# Improving a nanobody against a sulfur carrier protein, one candidate at a time

The target is the molybdopterin synthase sulfur carrier subunit from Chloroflexota.

Target sequence: MPTLFIPIEMRKLTNGAKSIEVAGITLRDAVSELNGLFPGIQDEIFSGTRIRPGLAAVIDGEQTVEGPRAKLKINSEVHFLKPISGGC

Starting nanobody, the first parent: QVQLVESGGGLVQAGGSLRLSCAASGFTSSNYHIRWYRQAPGKEREWVAAIYSGNGDTYYADSVKGRFTISRDNAKNTVYLQMNSLKPEDTAVYYCNVLEIFSDGTTRTYWGQGTQVTVSA

Backbone model:
């Protein structure tokens, strides 16, 4: 199962959980499942059909350019990060 | 250690009903979700429903809303999935799953062995 790592700013929505295993095979499906467990968290991650401005989804160490349609492997680790600095 | 045992699967005609059980024990946290997932042959595992330990809130995937009901019997440490108005597309192995959330924010996930549900046309 893919694992979604929850940034500190969103952990009030996940009852303190730092990470959640989900069954979704796309980023959209994974976040939809997460929102089913913790209502409201999808709006913190997505804006419409895109990742929320100012948030990066990093899948297995690589920031996605595909947004919510990005595919996940069965052992993928997804982090939601705010870029701290421009560059790289 | 968390232990999960599913039961109640079987063969049923479309429009029929089944109730699945998940006997769950060994929790070290009072903060957990008990979840039902299903997987049809050749398809990805799909989330179905969840119940939260804290307040008993229930959550459902859109594909099963209005037909399935998750409930918990605290005295028996058992979670049920009542499946009504079953359709052939509900045919799958149904898995019980526990997501434990610890006070330091770490989580653990546990799976049962699964129970087969077959819905004939």
């Amino acid at each position: 199962m893919p694992t979604l790592f929850i940034p500190i700013e969103m952990r009030k929505l996940t009852n303190g959980a730092k990470s959640i295993e989900v069954a979704g095979i796309t980023l959209r499906d994974a976040v939809s499942e997460l929102n089913g467990l913790f209502p409201g968290i999808q709006d913190e991650i997505f804006s419409g059909t895109r990742i929320r401005p100012g948030l990066a989804a990093v899948i297995d160490g690589e920031q996605t350019v595909e947004g919510p349609r990005a595919k996940l492997k069965i052992n993928s680790e997804v982090h939601f990060l705010k870029p701290i600095s421009g560059g790289c | 250690q968390v232990q999960l045992v599913e039961s109640g699967g079987g063969l049923v005609q479309a429009g029929g009903s089944l109730r699945l059980s998940c006997a769950a024990s060994g929790f070290t946290s009072s903060n957990y979700h008990i979840r039902w997932y299903r997987q049809a042959p050749g398809k990805e595992r799909e989330w179905v429903a969840a119940i939260y330990s804290g307040n008993g809130d229930t959550y459902y995937a859109d594909s099963v809303k209005g037909r399935f009901t998750i409930s918990r019997d605290n005295a028996k440490n058992t979670v049920y999935l009542q499946m009504n108005s079953l359709k052939p597309e509900d045919t799958a192995v149904y898995y019980c799953n526990v997501l434990e959330i610890f006070s330091d924010g770490t989580t653990r996930t546990y799976w049962g062995q699964g129970t087969q549900v077959t819905v004939s046309a």

All structures and binding outcomes described here are computed; none has been measured in a laboratory.

## Trial 1: Gly105 to aspartate, Thr109 to serine

The first candidate has aspartate in place of Gly105 and serine in place of Thr109, both in CDR3. Together these changes appear strongly detrimental to predicted binding, so the parent stays. In the parent, Gly105 pairs backbone to backbone with the target's Lys18, while Thr109 hydrogen-bonds to and packs against the target's Glu21. The candidate's placement is too uncertain to show what replaces these contacts. One possible reason is size: glycine has no side chain, and any replacement adds bulk close to the target.

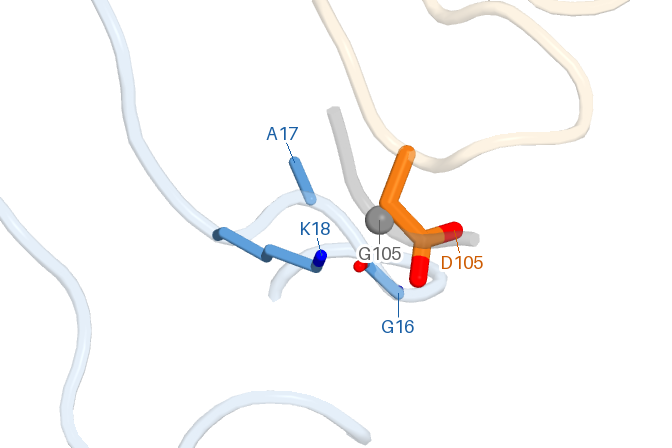
Aspartate (orange) in place of Gly105 (gray), near the target's Gly16, Ala17 and Lys18 (blue). Each close-up shows one of several predicted models, with close polar atoms joined by dashes; the text goes by what most predictions agree on, which may be fewer bonds.

## Trial 2: Arg35 to tyrosine, Ile101 to valine

This candidate has tyrosine in place of Arg35 in CDR1 and valine in place of Ile101 in CDR3. Under this pair, predicted affinity moves sharply downward, and the parent is kept. Arg35 hydrogen-bonds to the backbone of the target's Glu21 and packs on its Leu37; Ile101 sits against the target's Ala17 and Phe38. No reliable new contacts can be read for either replacement. Valine is only a little smaller than isoleucine, and the contacts do not explain so large a drop.

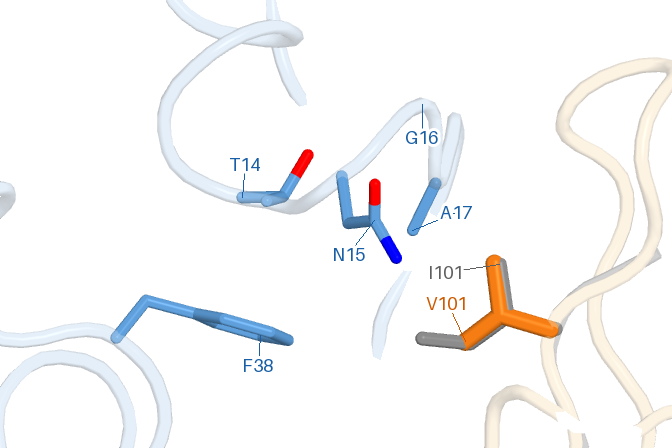
Valine in place of Ile101, near the target's Ala17 and Phe38.

## Trial 3: Ile101 to glutamate, Gly105 to tyrosine, Thr109 to isoleucine

Three CDR3 changes come together: glutamate in place of Ile101, tyrosine in place of Gly105 and isoleucine in place of Thr109. The set is predicted to be a large loss for binding, and the parent does not change. At stake are Ile101's packing on the target's Ala17 and Phe38, Gly105's backbone pairing with Lys18, and Thr109's contacts with Glu21. The model does not settle on a trustworthy arrangement for the new residues. A likely contributor is glutamate, which puts a charge where a greasy side chain met greasy neighbors, though the three effects cannot be separated.

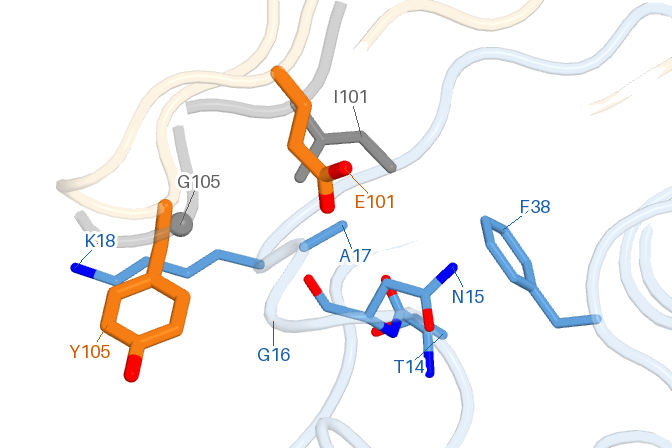
Glutamate in place of Ile101 and tyrosine in place of Gly105, laid onto the parent's pose near the target's Ala17, Lys18 and Phe38.

## Trial 4: Tyr52 to histidine, Tyr59 to asparagine, Thr109 to isoleucine

Here histidine takes the place of Tyr52 and asparagine that of Tyr59, both in CDR2, with isoleucine in place of Thr109 in CDR3. If these changes are introduced into the binder, binding is predicted to stay about the same, so the parent remains. His52 keeps the hydrogen bond Tyr52 made to the target's Asn15. Asn59 gives up packing on Pro39 but still touches Gly36 and gains a hydrogen bond to its backbone. Ile109 loses the hydrogen bond to Glu21 yet still packs there. The even result may reflect losses and replacements that roughly cancel.

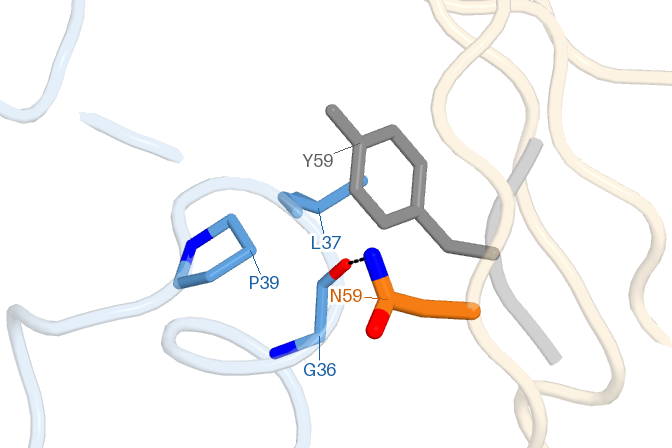
Asparagine in place of Tyr59, near the target's Gly36, Leu37 and Pro39.

## Trial 5: Tyr52 to leucine, Asp104 to tyrosine

This candidate carries leucine in place of Tyr52 in CDR2 and tyrosine in place of Asp104 in CDR3. The likely effect, by prediction, is that binding gets much weaker; the parent holds. Tyr52 hydrogen-bonds to the target's Asn15, and the backbone of Asp104 hydrogen-bonds to Lys18. What the new residues touch cannot be said with confidence. Leucine's side chain cannot form a hydrogen bond, so the link to Asn15 is probably lost, but the share due to each change is unknown.

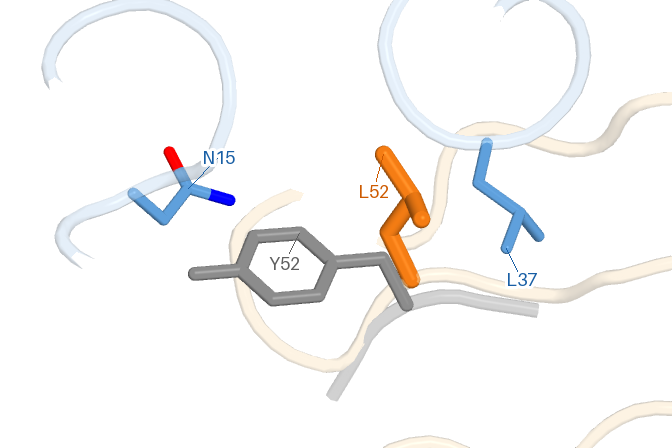
Leucine in place of Tyr52, laid onto the parent's pose near the target's Asn15 and Leu37.

## Trial 6: Tyr52 to aspartate, Leu99 to alanine, Ile101 to valine

Aspartate replaces Tyr52 in CDR2, while alanine replaces Leu99 and valine replaces Ile101 in CDR3. The combination appears detrimental to predicted binding, and the parent stays. Beforehand, Tyr52 bonds to the target's Asn15, Leu99 packs on Ile20, and Ile101 packs on Ala17 and Phe38. The modelled placement is too unsure to give new contacts. Alanine is much smaller than leucine and probably covers less of Ile20, but the other two changes may matter as well.

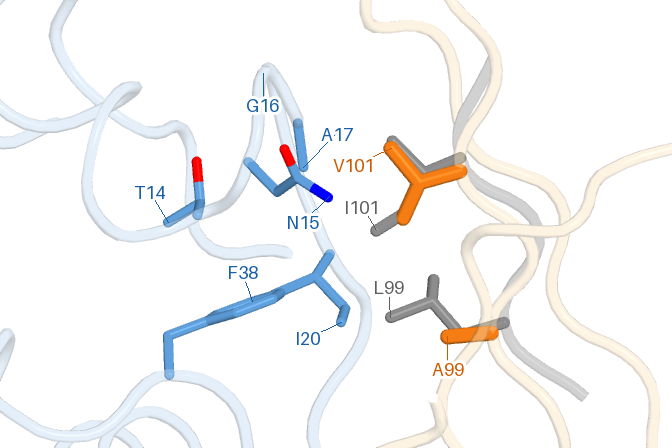
Alanine in place of Leu99 and valine in place of Ile101, near the target's Ala17, Ile20 and Phe38.

## Trial 7: Tyr52 to glutamate, Tyr59 to leucine

Both changes are in CDR2: glutamate in place of Tyr52 and leucine in place of Tyr59. Under them, predicted affinity moves downward, and the parent is unchanged. Tyr52 hydrogen-bonds to the target's Asn15, and Tyr59 packs on Gly36 and Pro39. The candidate gives no dependable view of either new side chain. Glutamate brings a negative charge to a spot that held a neutral ring, which may be part of the cost.

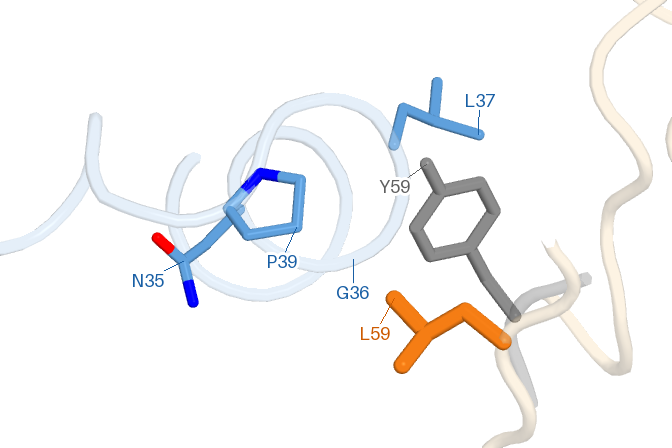
Leucine in place of Tyr59, laid onto the parent's pose near the target's Gly36, Leu37 and Pro39.

## Trial 8: His33 to tyrosine, Thr107 to tyrosine

Tyrosine goes in twice, in place of His33 in CDR1 and of Thr107 in CDR3. The pair is predicted to be a large loss for binding, so the parent carries on. His33 packs on the target's Leu37 and Phe38. Thr107 packs on Ala17 and hydrogen-bonds to Ser19, through both its backbone and its side chain. Neither tyrosine can be placed reliably. Tyrosine is far larger than threonine, so crowding at position 107 is a reasonable suspicion, though this pairing cannot prove it.

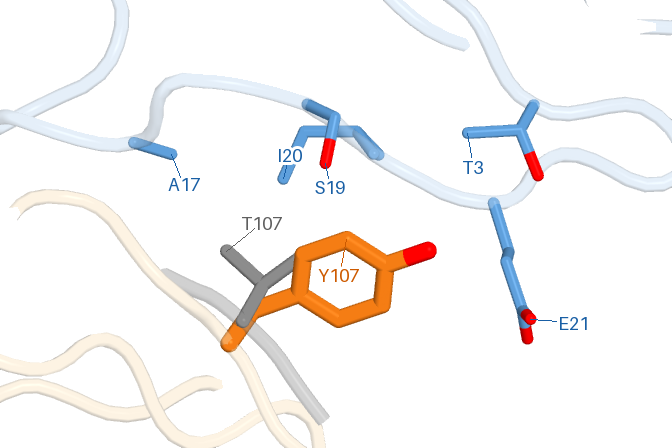
Tyrosine in place of Thr107, near the target's Ala17, Ser19 and Glu21.

## Trial 9: Arg35 to asparagine, Gly54 to isoleucine

This candidate has asparagine in place of Arg35 in CDR1 and isoleucine in place of Gly54 in CDR2. If both are introduced, binding to the target is predicted to improve, and this candidate becomes the new parent. Asn35 gives up arginine's hydrogen bond to the backbone of Glu21 and keeps only a faint touch on Leu37. Position 54 has no steady contact before or after. Thr109 also loses its hydrogen bond to Glu21. Elsewhere, the binder's Asn31 now hydrogen-bonds to the backbone of the target's Asn15, and Tyr52 packs on that same residue. These gains may outweigh the losses, but neither change can be credited alone.

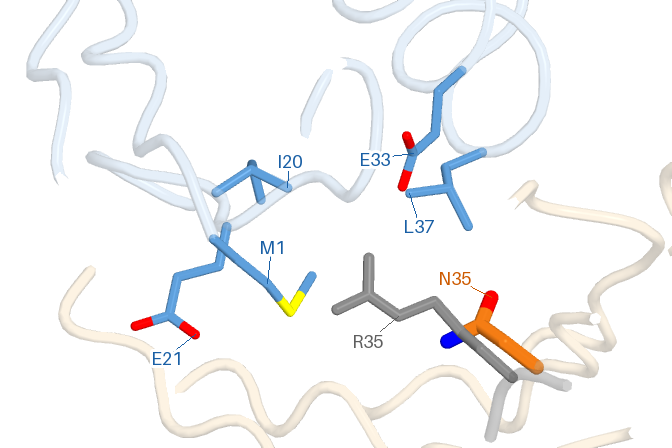
Asparagine in place of Arg35, near the target's Glu21, Glu33 and Leu37.

## Trial 10: His33 to aspartate, Tyr52 to phenylalanine

Working from the new parent, this candidate puts aspartate in place of His33 in CDR1 and phenylalanine in place of Tyr52 in CDR2. The likely effect is that binding gets much weaker, according to the prediction, and the parent stays. His33 now hydrogen-bonds to the backbone of the target's Leu37 and packs on Phe38; Tyr52 both bonds to and packs on Asn15. The new contacts are unresolved. Aspartate's charge is probably a poor match for greasy Phe38, though the loss of tyrosine's hydroxyl could also contribute.

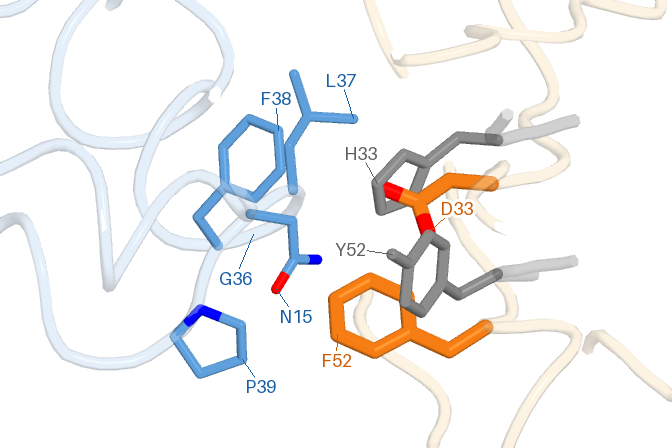
Aspartate in place of His33 and phenylalanine in place of Tyr52, near the target's Asn15, Leu37 and Phe38.

## Trial 11: Tyr52 to serine, Leu99 to phenylalanine

Serine replaces Tyr52 in CDR2, and phenylalanine replaces Leu99 in CDR3. This pair appears detrimental to predicted binding, leaving the parent in place. Ser52 makes no steady contact, so both the hydrogen bond and the packing on the target's Asn15 disappear. Phe99 still packs on Ile20 and adds Phe38. Serine is probably too small to replace tyrosine here, which makes it the likelier source of the loss, though the two changes are not tested apart.

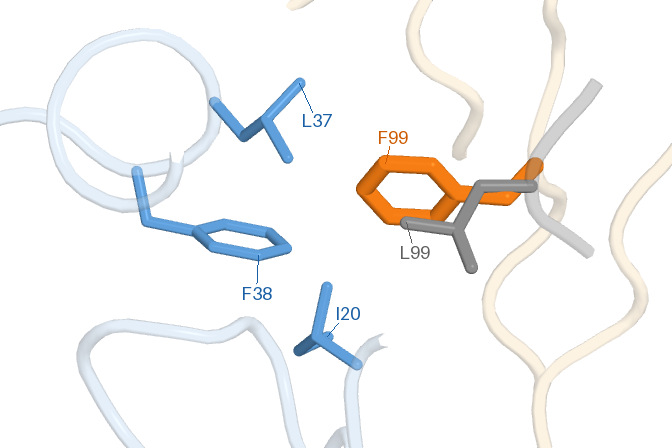
Phenylalanine in place of Leu99, near the target's Ile20, Leu37 and Phe38.

## Trial 12: Tyr52 to phenylalanine, Asp104 to asparagine, Gly105 to histidine

This candidate combines phenylalanine in place of Tyr52 in CDR2 with asparagine in place of Asp104 and histidine in place of Gly105 in CDR3. Under these changes, predicted affinity falls a long way, and the parent is retained. Tyr52 holds the target's Asn15, while Asp104 and Gly105 both reach Lys18 through their backbones. None of the replacements has a pose worth interpreting. Asparagine removes a negative charge near positively charged Lys18, a plausible cost among three possible ones.

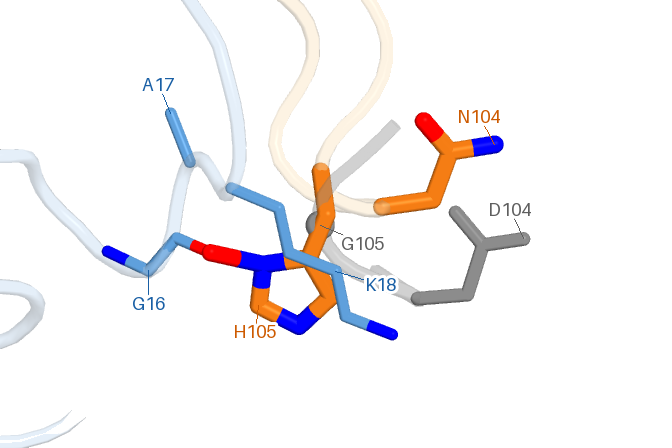
Histidine in place of Gly105 and asparagine in place of Asp104, near the target's Ala17 and Lys18.

## Trial 13: His33 to alanine, Thr109 to lysine

Alanine stands in place of His33 in CDR1, and lysine in place of Thr109 in CDR3. Together they are predicted to be a large loss for binding, so the parent is kept. His33 bonds to the backbone of the target's Leu37 and packs on Phe38, whereas Thr109 has only a slight touch on Glu21. The contacts of the new pair remain unclear. Alanine is too small to fill histidine's role, a likely part of the loss. Lysine's charge is opposite to that of Glu21, so charge alone does not account for the result.

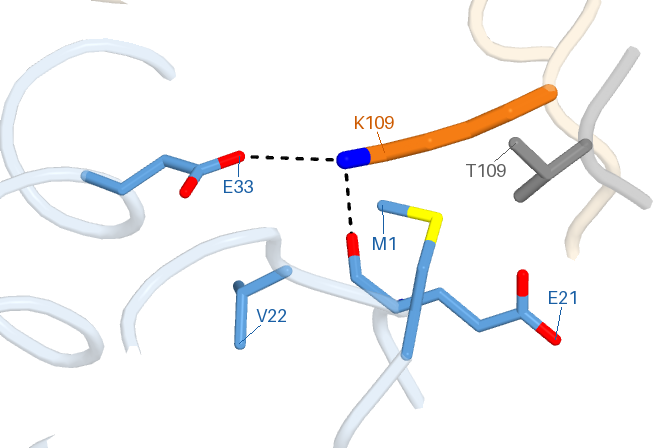
Lysine in place of Thr109, near the target's Met1, Glu21 and Glu33.

## Trial 14: His33 to tyrosine, Asn35 to arginine, Thr107 to histidine

Tyrosine replaces His33 and arginine returns in place of Asn35, both in CDR1, with histidine in place of Thr107 in CDR3. If these changes are introduced, binding is predicted to weaken, and the parent remains. Tyr33 bonds to the target's Asn15 and keeps Phe38. Arg35 regains the backbone of Glu21, packs on Leu37 and forms a salt bridge with Glu33. His107 holds Ser19 and reaches Ile20 and Glu21, but gives up Ala17, and Ile101 loses Phe38. Thr109 regains its contacts with Glu21. On balance contacts are added, so they do not explain the weaker prediction.

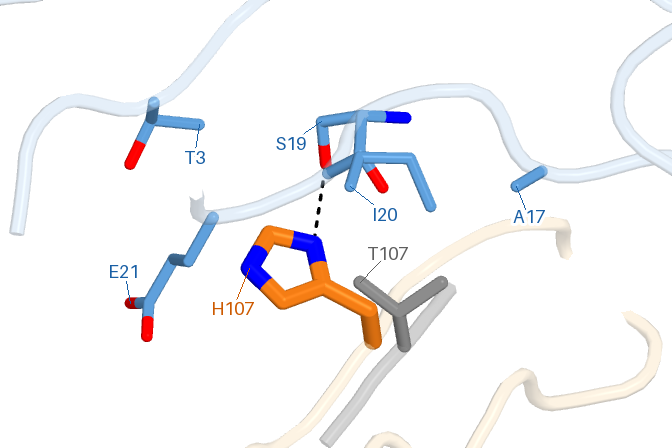
Histidine in place of Thr107, near the target's Ala17, Ser19, Ile20 and Glu21.

## Trial 15: Tyr59 to phenylalanine, Leu99 to lysine

Phenylalanine takes the place of Tyr59 in CDR2, and lysine that of Leu99 in CDR3. The likely effect, as modelled, is that binding gets stronger, and this candidate becomes the parent. Phe59 packs on the target's Pro39 just as Tyr59 did. Lys99 still packs on Ile20, adds Leu37 and hydrogen-bonds to the backbone of Glu21, while His33 loses its bond to the backbone of Leu37. Lysine's long chain can pack while its polar end bonds, which may explain the gain, although the two changes arrive together.

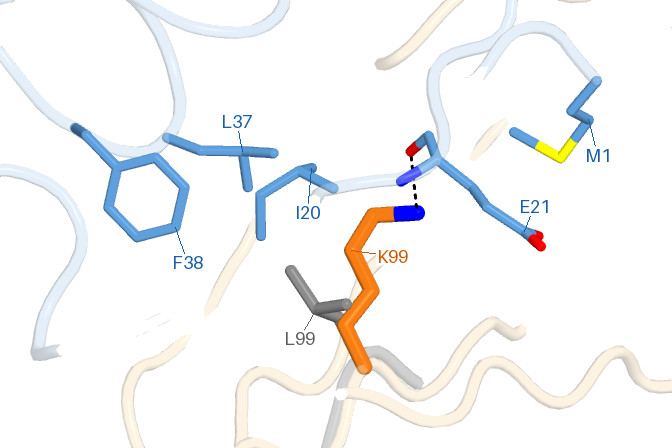
Lysine in place of Leu99, near the target's Ile20, Glu21 and Leu37.

## Trial 16: Ile101 to threonine, Thr107 to serine

From this latest parent, two CDR3 residues change: threonine in place of Ile101 and serine in place of Thr107. The pair appears strongly detrimental to predicted binding, and the parent stands. Ile101 packs on the target's Ala17; Thr107 packs there too and hydrogen-bonds to the backbone of Ser19. The new arrangement cannot be trusted in detail. Threonine is more polar than isoleucine and probably a weaker partner for Ala17, but serine may share the blame.

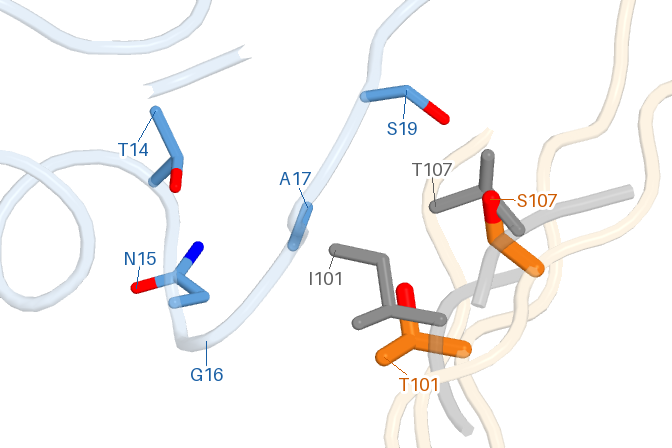
Threonine in place of Ile101 and serine in place of Thr107, laid onto the parent's pose near the target's Ala17 and Ser19.

## Trial 17: Tyr52 to phenylalanine, Phe59 to methionine, Thr107 to serine

Phenylalanine replaces Tyr52 and methionine replaces Phe59 in CDR2, with serine in place of Thr107 in CDR3. Under this set, predicted affinity drops heavily, and the parent is unchanged. Tyr52 packs on the target's Asn15, Phe59 on Pro39, and Thr107 on Ala17 while bonding to the backbone of Ser19. The candidate's own contacts are not resolved. Serine lacks threonine's methyl group and so has less to pack on Ala17, one possible cause among three.

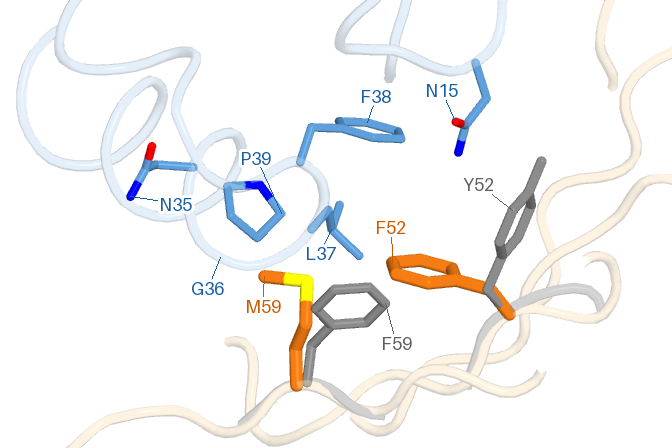
Methionine in place of Phe59 and phenylalanine in place of Tyr52, laid onto the parent's pose near the target's Asn15 and Pro39.

## Trial 18: Thr28 to alanine, His33 to tyrosine, Thr106 to serine

Alanine replaces Thr28 and tyrosine replaces His33 in CDR1, and serine replaces Thr106 in CDR3. The set is predicted to be a gain for binding, and this candidate takes over as the parent. Positions 28 and 106 make no steady contact before or after. Tyr33 packs on the target's Leu37 as well as Phe38 and adds a hydrogen bond to Asn15. A ring that packs and a hydroxyl that can bond suit this mixed surface, so Tyr33 is the likeliest source of the gain, though it is not tested alone.

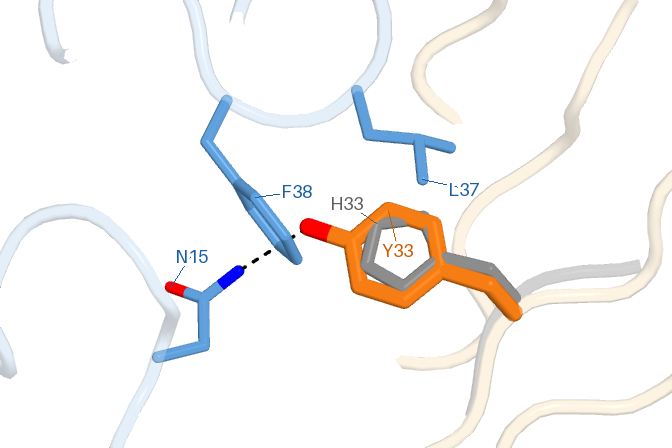
Tyrosine in place of His33, near the target's Asn15, Leu37 and Phe38.

## The final design

The last candidate is the best of the series, with predicted binding far stronger than the starting nanobody's. Its modelled interface carries moderate confidence.

Final sequence: QVQLVESGGGLVQAGGSLRLSCAASGFASSNYYINWYRQAPGKEREWVAAIYSINGDTFYADSVKGRFTISRDNAKNTVYLQMNSLKPEDTAVYYCNVKEIFSDGSTRTYWGQGTQVTVSA

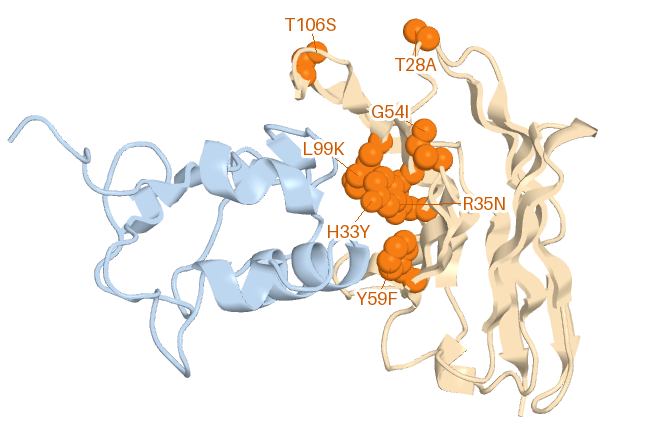
The whole final complex, with the target in pale blue, the binder in pale orange and the side chains that differ from the start as orange spheres.

## What this target wants from a binder

The predictions favor a binder that covers the target's Leu37 and Phe38, lines up along Lys18 to Glu21, and holds Asn15 from the side.

At position 33, they favor an aromatic side chain that can also hydrogen-bond. Tyrosine is in the final design, yet it also appears in two weaker combinations, so it depends on its partners. Aspartate and alanine appear only in much weaker candidates. At position 52, tyrosine is the safest choice for reaching Asn15. Histidine is tolerated in one combination, while leucine, phenylalanine, serine and acidic residues all occur in losing sets.

Position 59 needs contact with Pro39 or Gly36. Phenylalanine does this in the final design and asparagine is tolerated, whereas leucine and methionine come with losses. At position 99, lysine looks best, joining packing on Ile20 and Leu37 to a bond with the backbone of Glu21. Position 35 does not need arginine: asparagine accompanies a gain despite making fewer contacts.

In the rest of CDR3, the predictions favor leaving things alone. Isoleucine at 101 and threonine at 107 meet Ala17, and threonine also holds Ser19. Asp104 and Gly105 sit beside Lys18, and every candidate that alters either one is much weaker. Position 109 is less clear, since isoleucine is tolerated once and fails once in other company.

What to avoid, then, is charge against the greasy patch, bulk at Gly105 or Thr107, and small side chains at 33 or 52. Most changes were tested in groups, so these are leanings rather than rules. Contact counting is also not enough: one candidate gained contacts and was still predicted to bind less well.